# Mutating a minibinder against a Bacteroidota phospholipase

The target is a phospholipase from Bacteroidota.

Target sequence: MVTKRGKYSTGRITTKPGKPTGRAGVATGVQPLGLDSQKDGFIYVPPGYDSSKPAALAVMLHGAGAPATQGLSLLQPYADAHNIILIAPAARAYSWDIIASDAFGPDAIYLDQALALAFDTYAIDHQQLAIGGFSDGASYALCLGLTNGDLFTHVIAFSPGFAYTLQTRGKPAVFISHGVDDPVLPIAPCSRRIASQLRRQGVALKYTEFAGGHEIPAAISASAVAWFAPAQH

Starting binder sequence: MKLVKSVVVESRGKRFRISIYDNPLNPKFHTASVENLNIPEDSDDGLGYKAYIVLVDEDEESVIRRLLRLMHP

The two are predicted to dock like this:
């Protein structure tokens, strides 16, 4: 019997960046999070990570029916040059929890645990902490990112379908991109409407349209990374 | 996108239009929308007006249930 206990308490994340315990991981590259034996996500640590140079961190959310590795792939080509640690959670169901109640849900709980692990293990620059995603993952990232803007400094939404929050917290900056010819999530009722509403709310927004469909061109993901975590050279 | 089905559902005294669309690029993918019919389409309360989500091999009853949860506090 499935209960209704998959509730969200406004979708609030409880963990915060802090001093790691001094046990910097020696392993780099892609690693399982170790948080679930059947539907685990991944963390990516750049080979050049050094605890004396705090890394940016981005949580990247996959689309409906996709594996956690899709979330990882969204920014992985740029992570090394920009010193970005990536967390790619796996949704507890085939897609993400809905932030429509005042109850905390399984996806937000999993994400909170993943972040707690990363904050305990790695030195994270708390001024460069993003949540993002593609498609349904972008929608969820907007919902959680705006709800937790006192934690996330940036939200990266590639081709979102909606955004929902009862109350924006902090002042997270938002990146949205969308293909003009998207046949899956039409740009007009999706990103154009979301962008208009966010601007009216005074949200700092970088909004980019491109000629294309339901996709993320390389120039778009590169632009998002340059915006979020400018290279340190 | 091609409209496959559209239904109006009442939940807790509010009316919602749920629409399901085929994906012309991948027949296993569908798109669904839910529209709150109690809010004017051009309302400044636009974040709560309409939502689009992507479906993969999901039956219609589950889609309706999930979309209503998205629109209900």
């Amino acid at each position: 019997m499935v209960t209704k206990r998959g509730k969200y308490s406004t979708g609030r994340i409880t963990t915060k960046p802090g001093k790691p315990t001094g046990r910097a991981g020696v392993a780099t590259g892609v690693q399982p999070l170790g948080l679930d034996s059947q539907k685990d996500g991944f963390i990516y640590v750049p080979p050049g990570y050094d605890s004396s140079k705090p890394a940016a961190l981005a949580v990247m959310l996959h689309g409906a029916g996709a594996p956690a590795t899709q979330g990882l792939s969204l920014l992985q080509p740029y992570a090394d040059a920009h010193n970005i640690i990536l967390i790619a959670p796996a949704a507890r169901a085939y897609s993400w929890d809905i932030i429509a109640s005042d109850a905390f849900g399984p996806d937000a709980i999993y994400l909170d645990q993943a972040l707690a692990l990363a904050f305990d293990t790695y030195a994270i620059d708390h001024q460069q902490l993003a949540i993002g995603g593609f498609s349904d993952g972008a929608s969820y990232a907007l919902c959680l990112g705006l709800t937790n803007g006192d934690l996330f400094t940036h939200v990266i939404a590639f081709s979102p379908g909606f955004a929902y929050t009862l109350q924006t917290r902090g002042k997270p900056a938002v990146f949205i991109s969308h293909g003009v010819d998207d046949p899956v999530l039409p740009i007009a009722p999706c990103s154009r409407r979301i962008a208009s509403q966010l601007r009216r709310q005074g949200v700092a927004l970088k909004y980019t349209e491109f000629a294309g469909g339901h996709e993320i061109p390389a120039a778009i993901s590169a632009s998002a990374v340059a915006w979020f975590a400018p290279a340190q050279h | 996108m091609k409209l496959v089905k559209s239904v109006v559902v009442e939940s807790r005294g509010k009316r919602f239009r749920i629409s399901i669309y085929d994906n012309p690029l991948n027949p296993k993918f569908h798109t669904a929308s839910v529209e709150n019919l109690n809010i004017p389409e051009d309302s400044d309360d636009g974040l709560g007006y309409k939502a689009y989500i992507v479906l993969v091999d999901e039956d219609e009853e589950s889609v309706i249930r999930r979309l209503l949860r998205l629109m209900h506090p």

All structures here are computed, and every statement about binding rests on a prediction rather than a measurement.

## Design 1: tyrosine 52 to serine

The tyrosine 52 to serine variant should bind far less tightly than its parent, the starting binder. Tyr52, on the binder's fourth strand, makes a backbone-to-backbone hydrogen bond with target Gly161 and packs against target Gly161, Pro186, Pro189 and Cys190. Serine yields no reliable pose, probably because it is too small to cover this nonpolar patch.

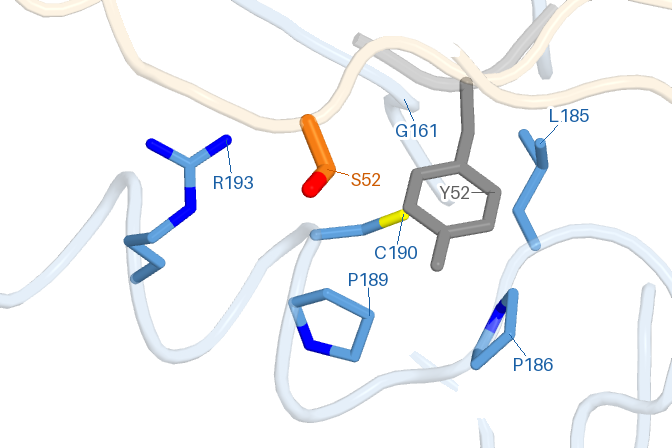
Tyrosine 52 to serine, overlaid on the parent's pose near target Gly161, Pro186, Pro189 and Cys190, with the old side chain gray, the new one orange and target residues blue. Each close-up shows one of several predicted models, with close polar atoms joined by dashes; a bond that most other predictions lack is treated as absent in the text.

## Design 2: valine 54 to alanine

Once valine 54 becomes alanine, the binder is predicted to be weaker. Alanine keeps this strand position's backbone hydrogen bond to target Asp136 but gives up valine's packing on target Ala64 and Leu185, suggesting that the extra nonpolar bulk matters. Binder Arg66 also loses its hydrogen bond to target Tyr94.

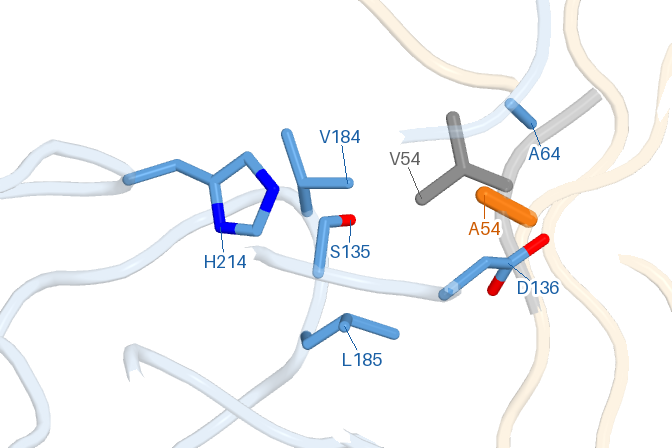
Valine 54 to alanine, with target Ala64, Asp136 and Leu185.

## Design 3: tyrosine 52 to arginine

With arginine in place of tyrosine 52, predicted binding is much weaker than for the parent. The model cannot place the binder with confidence. Arginine is large enough, but a flexible, charged chain is likely a poor substitute for a ring lying against target Pro186 and Pro189.

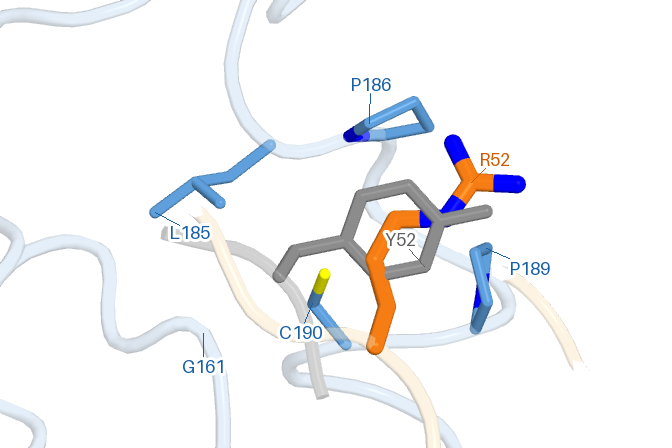
Tyrosine 52 to arginine, with target Gly161, Pro186, Pro189 and Cys190.

## Design 4: tyrosine 52 to glutamine and arginine 66 to lysine

Given these mutations, the model expects greatly diminished binding. No dependable pose emerges. In the parent, Arg66 on the binder's helix hydrogen-bonds to target Tyr94 and packs on it and target Ile98. Losing the Tyr52 ring could suffice, judging from designs 1 and 3, but the two effects are not separated.

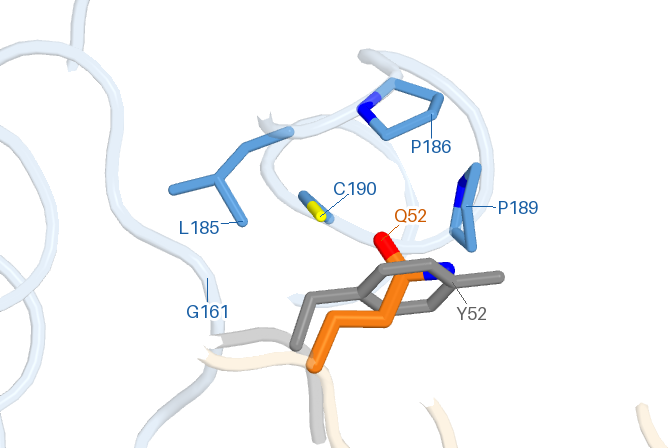
Tyrosine 52 to glutamine, with target Gly161, Pro186, Pro189 and Cys190.

## Design 5: glycine 46 to lysine

The glycine 46 to lysine variant should bind about as well as the parent. The loop glycine hydrogen-bonds through its backbone to target Arg193, whereas lysine only grazes target Arg193 and Gln197. Binder Pro73 gains contact with target Leu166, possibly in compensation. The starting binder remains the parent.

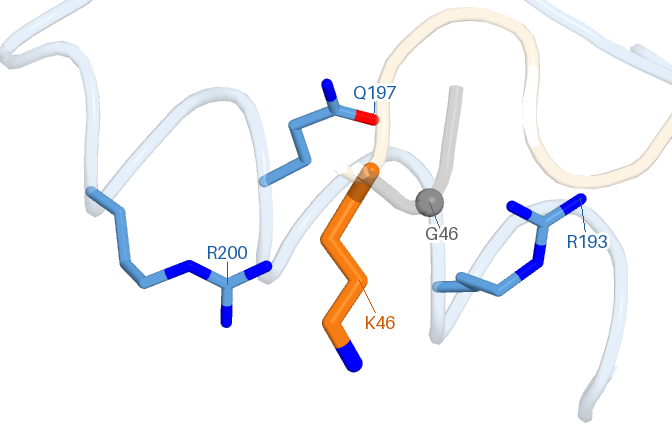
Glycine 46 to lysine, with target Arg193, Gln197 and Arg200.

## Design 6: glycine 48 to lysine

Once lysine replaces glycine 48, the design becomes a tighter binder in the prediction. This loop position had no persistent target contact and now packs on target Tyr164, plausibly laying lysine's hydrocarbon stem against the ring. Binder Pro73 also reaches Tyr164, and binder Leu47 meets target Ala163. This design becomes the parent.

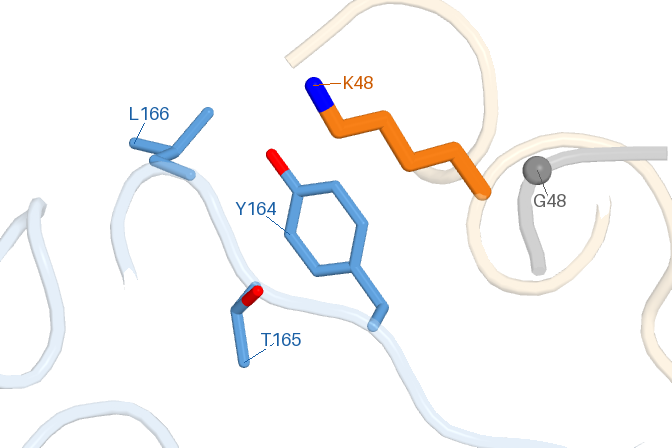
Glycine 48 to lysine, with target Tyr164, Thr165 and Leu166.

## Design 7: tyrosine 52 to isoleucine

With isoleucine in place of tyrosine 52, modelled binding is far weaker than for the parent. The pose shifts, and residue 52 leaves target Gly161, Pro186, Pro189 and Cys190 for target Phe162. Binder Gly46 and Lys50 lose their backbone hydrogen bonds to target Arg193. New packing, including binder Ile53 on target Pro189, apparently cannot compensate. Hydrophobicity alone seems insufficient to replace the ring.

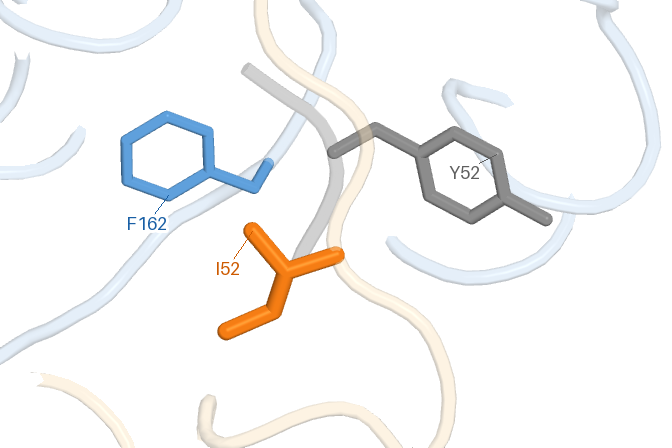
Tyrosine 52 to isoleucine beside target Phe162, with the old binder overlaid on the new pose.

## Design 8: alanine 51 to valine

Given alanine 51 to valine, the model expects diminished binding. Both residues pack on target Phe162 from the fourth strand, but binder Leu70 now loses Phe162 and binder Leu47 loses target Ala163. The branched side chain may crowd a close fit and hold its neighbors away.

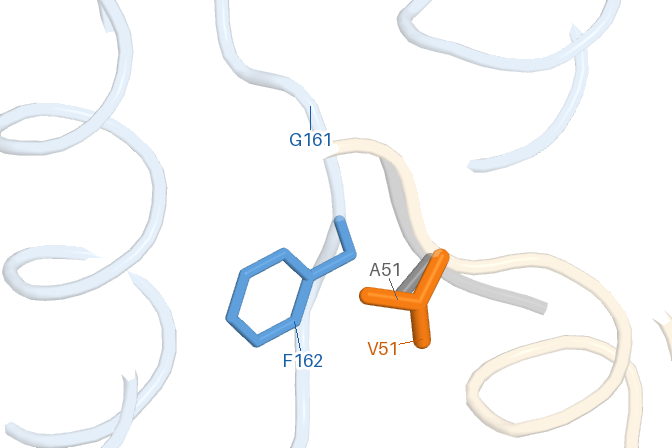
Alanine 51 to valine, with target Gly161 and Phe162.

## Design 9: leucine 55 to proline and glutamate 58 to lysine

This double variant should bind far more tightly than the parent. Leu55, on the fourth strand, only brushed target Tyr94, while Pro55 packs against it, a common pairing of proline and aromatic rings. In the following loop, Lys58 gives up glutamate's hydrogen bond to Tyr94 and finds no lasting partner.

The pose also shifts. Binder Phe29 reaches target Gly65, and binder Ser43 and Asp44 hydrogen-bond to target Arg193 and Ser196, respectively. Binder Gly46 loses its bond to Arg193, and binder Leu47 leaves the interface. The gain may come from this rearrangement, and neither mutation can be credited alone. Both carry forward in the new parent.

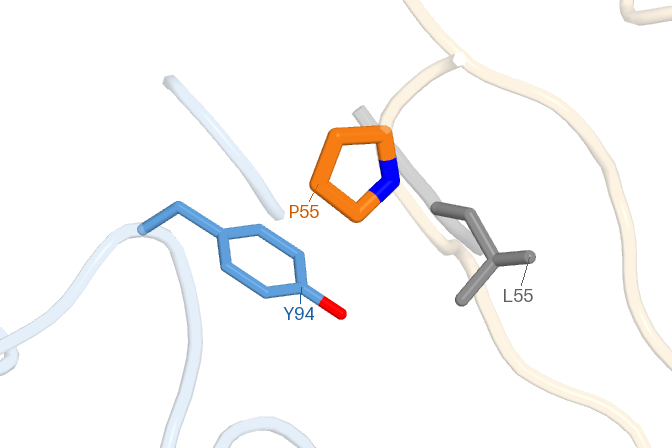
Leucine 55 to proline, with target Tyr94.

## Design 10: threonine 31 to asparagine

Once threonine 31 becomes asparagine, the binder is predicted to be much weaker. Thr31, on the third strand, hydrogen-bonds to the backbone of target Val184, and the variant has no trustworthy pose. Asparagine can also form hydrogen bonds, but its different reach and lower preference for strands may not suit this spot.

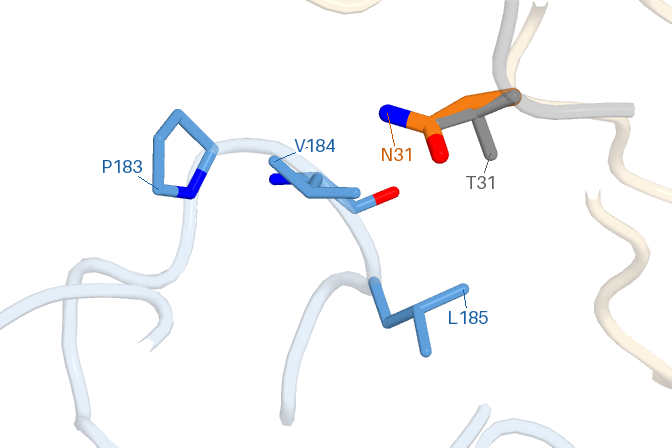
Threonine 31 to asparagine, overlaid on the parent's pose near target Pro183, Val184 and Leu185.

## Design 11: leucine 47 to threonine

With threonine in place of leucine 47, computed binding is far weaker than for the parent. The binder adopts a different pose, yet neither residue touches the target consistently, so direct contacts do not explain the drop. Leucine may help shape the binder's own loop.

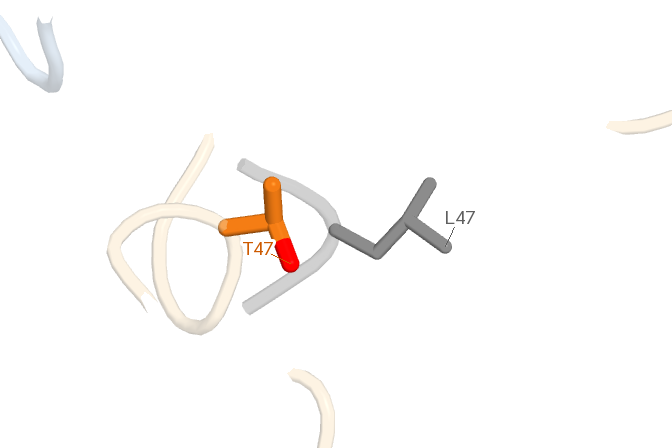
Leucine 47 to threonine, with the old binder overlaid on the new pose and no target residue close enough to draw.

## Design 12: tyrosine 52 to isoleucine, with Pro55 and Lys58 present

Given tyrosine 52 to isoleucine in this parent, the model expects improved binding. The mutation matches design 7, but its surroundings differ. Since the shift in design 9, Tyr52 has packed on target Ile99 and Phe162, away from the proline patch. Isoleucine keeps those contacts, and its compact, nonpolar shape may fit them better.

Binder Arg66 gains a hydrogen bond to the backbone of target Ala100, while binder Ile53 loses a backbone bond to target Tyr94 and some packing on target Arg193 and Gln197 disappears. This design becomes the parent.

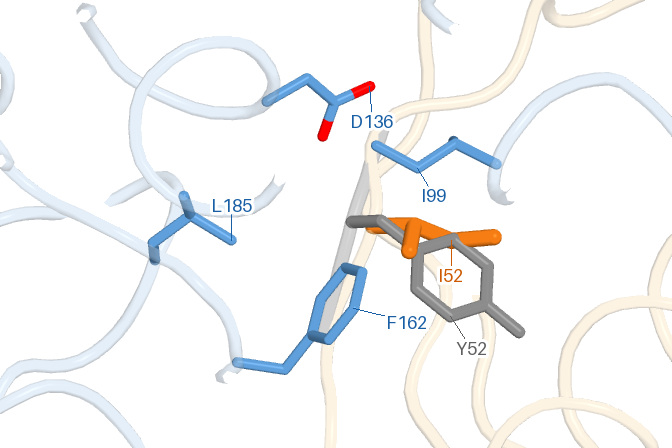
Tyrosine 52 to isoleucine, with target Ile99 and Phe162.

## Design 13: proline 24 to alanine and arginine 66 to tyrosine

The double variant should bind about as well as the parent. Ala24 retains the loop's packing on target Pro183. On the helix, Tyr66 preserves arginine's hydrogen bond to the backbone of target Ala100 and its packing on target Ala100 and Ser101. The salt bridge to target Asp102 goes without evident cost, and the parent is kept.

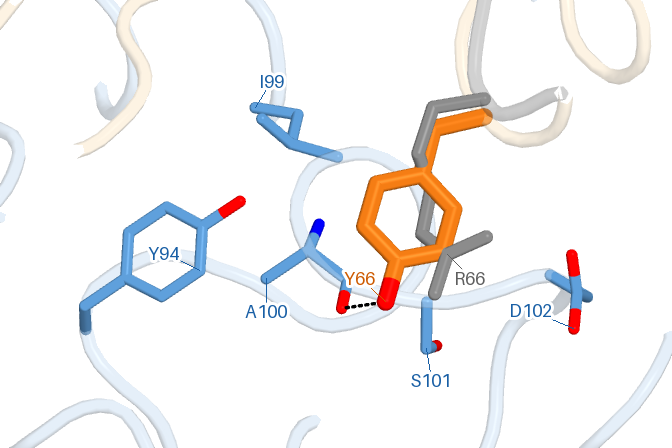
Arginine 66 to tyrosine, with target Ala100, Ser101 and Asp102.

## Design 14: arginine 69 to methionine and proline 73 to alanine

Once these mutations are introduced, the binder is predicted to be neither tighter nor weaker. Met69 still packs on target Asp102 from the helix but cannot make arginine's hydrogen bond to its backbone. Terminal Ala73 lacks proline's contact with target Tyr164. Both lost interactions appear dispensable.

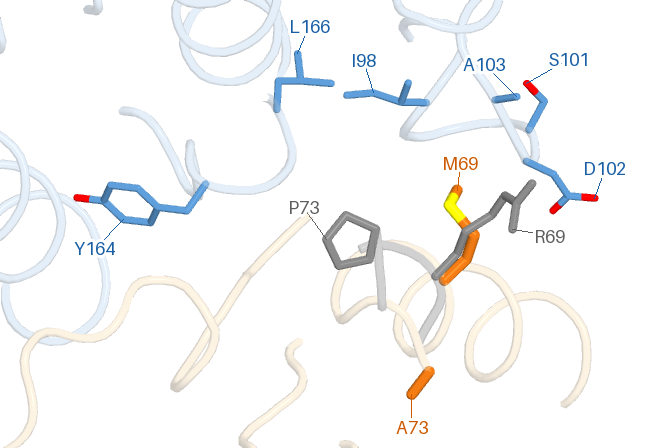
Arginine 69 to methionine and proline 73 to alanine, with target Asp102 and Tyr164.

## Design 15: isoleucine 53 to valine

With valine in place of isoleucine 53, predicted binding is about the same as for the parent. Ile53 now occupies the site that Val54 held at the start. Valine keeps the packing on target Ala64 and Asp136 and the backbone hydrogen bond to Asp136, but loses target Leu185. Either branched side chain seems adequate.

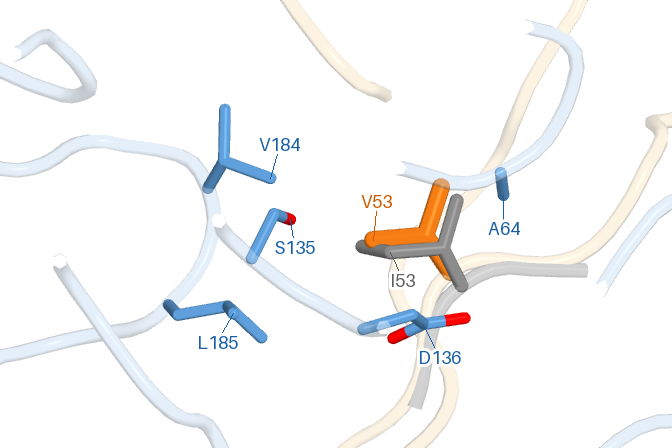
Isoleucine 53 to valine, with target Ala64, Asp136 and Leu185.

## Design 16: arginine 66 to methionine

Given arginine 66 to methionine, the model expects essentially unaltered binding. Methionine only skims target Tyr94, Ile99 and Ala100, giving up the hydrogen bond to Ala100 and the salt bridge to target Asp102. Binder Phe29 and Ile53 gain contacts with Tyr94, which may offset the loss. As in design 13, the positive charge looks optional.

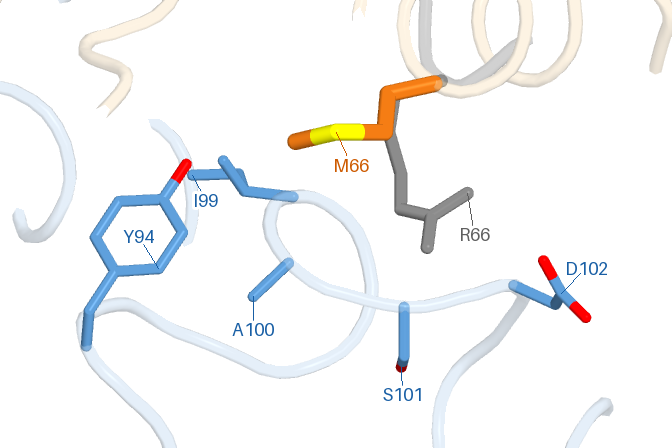
Arginine 66 to methionine, with target Tyr94, Ile99, Ala100 and Asp102.

## Design 17: proline 73 to phenylalanine

The proline 73 to phenylalanine variant should bind about as tightly as the parent. Proline packs on target Tyr164, but the larger ring settles on no target residue. Together with design 14, this suggests that the binder's last residue contributes little.

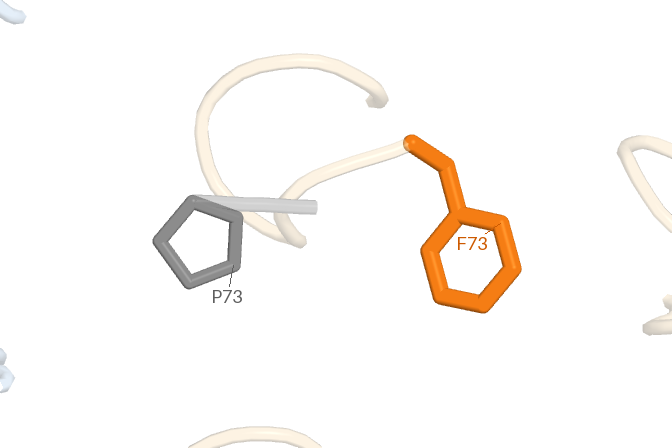
Proline 73 to phenylalanine, with the old binder overlaid on the new pose and no target residue near enough to show.

## Design 18: alanine 51 to phenylalanine

Once phenylalanine replaces alanine 51, the binder is predicted to be neither tighter nor weaker. In this pose, residue 51 makes the backbone hydrogen bond with target Gly161. Phenylalanine keeps it and adds packing on target Gly161, Leu185, Pro186, Pro189 and Cys190, much as Tyr52 once did. Binder Tyr49 loses Cys190, so the ring may partly replace existing packing.

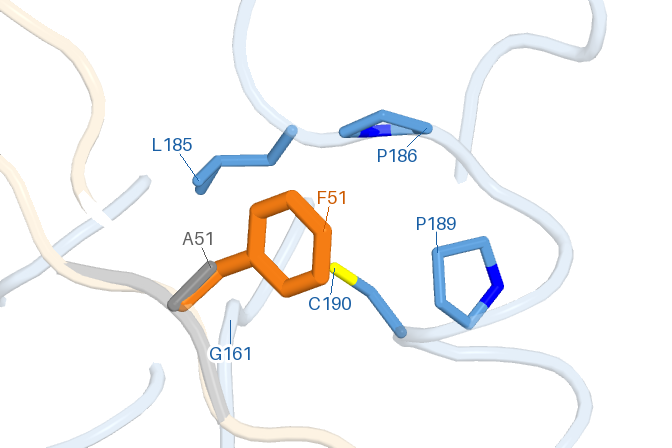
Alanine 51 to phenylalanine, with target Gly161, Leu185, Pro186, Pro189 and Cys190.

## The final design

Design 12 is the best overall, with a confidently modelled interface and far stronger predicted binding than the starting binder. It carries glycine 48 to lysine, tyrosine 52 to isoleucine, leucine 55 to proline and glutamate 58 to lysine.

Final sequence: MKLVKSVVVESRGKRFRISIYDNPLNPKFHTASVENLNIPEDSDDGLKYKAIIVPVDKDEESVIRRLLRLMHP

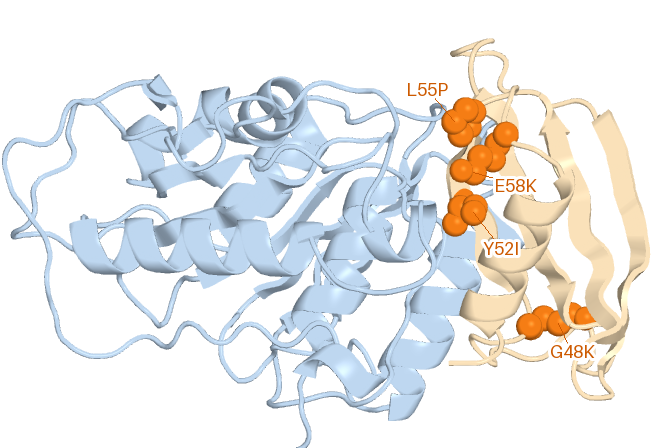
The final complex, with the target pale blue, the binder pale orange and side chains that differ from the start shown as orange spheres.

## What the predictions favor

The predictions favor a binder strand whose backbone hydrogen-bonds to target Gly161 and Asp136, supplied in the final pose by residues 51 and 53. Alanine or phenylalanine serves at binder position 51. Branched, nonpolar side chains suit position 52, against target Ile99 and Phe162, and position 53, against target Ala64. Binder Pro55 on target Tyr94 is favored together with Lys58. Lysine at 48 helps in the earlier pose, though it ends up against target Arg193 instead of Tyr164.

An aromatic ring lies on target Pro189 and Cys190 in both the starting and final designs, from binder Tyr52 and then Tyr49. The predictions disfavor replacing Tyr52 while it holds that site, putting alanine against target Ala64 and Leu185, or crowding target Phe162 with valine at 51 in the earlier pose. They also favor keeping binder Thr31, bonded to the backbone of target Val184, and binder Leu47, despite its lack of steady contact.

Binder positions 24, 66, 69 and 73 tolerate the changes tried in the final pose, and extra contacts do not always improve predicted binding. Each preference depends on the target surface a residue faces, so it needs rechecking whenever the pose moves.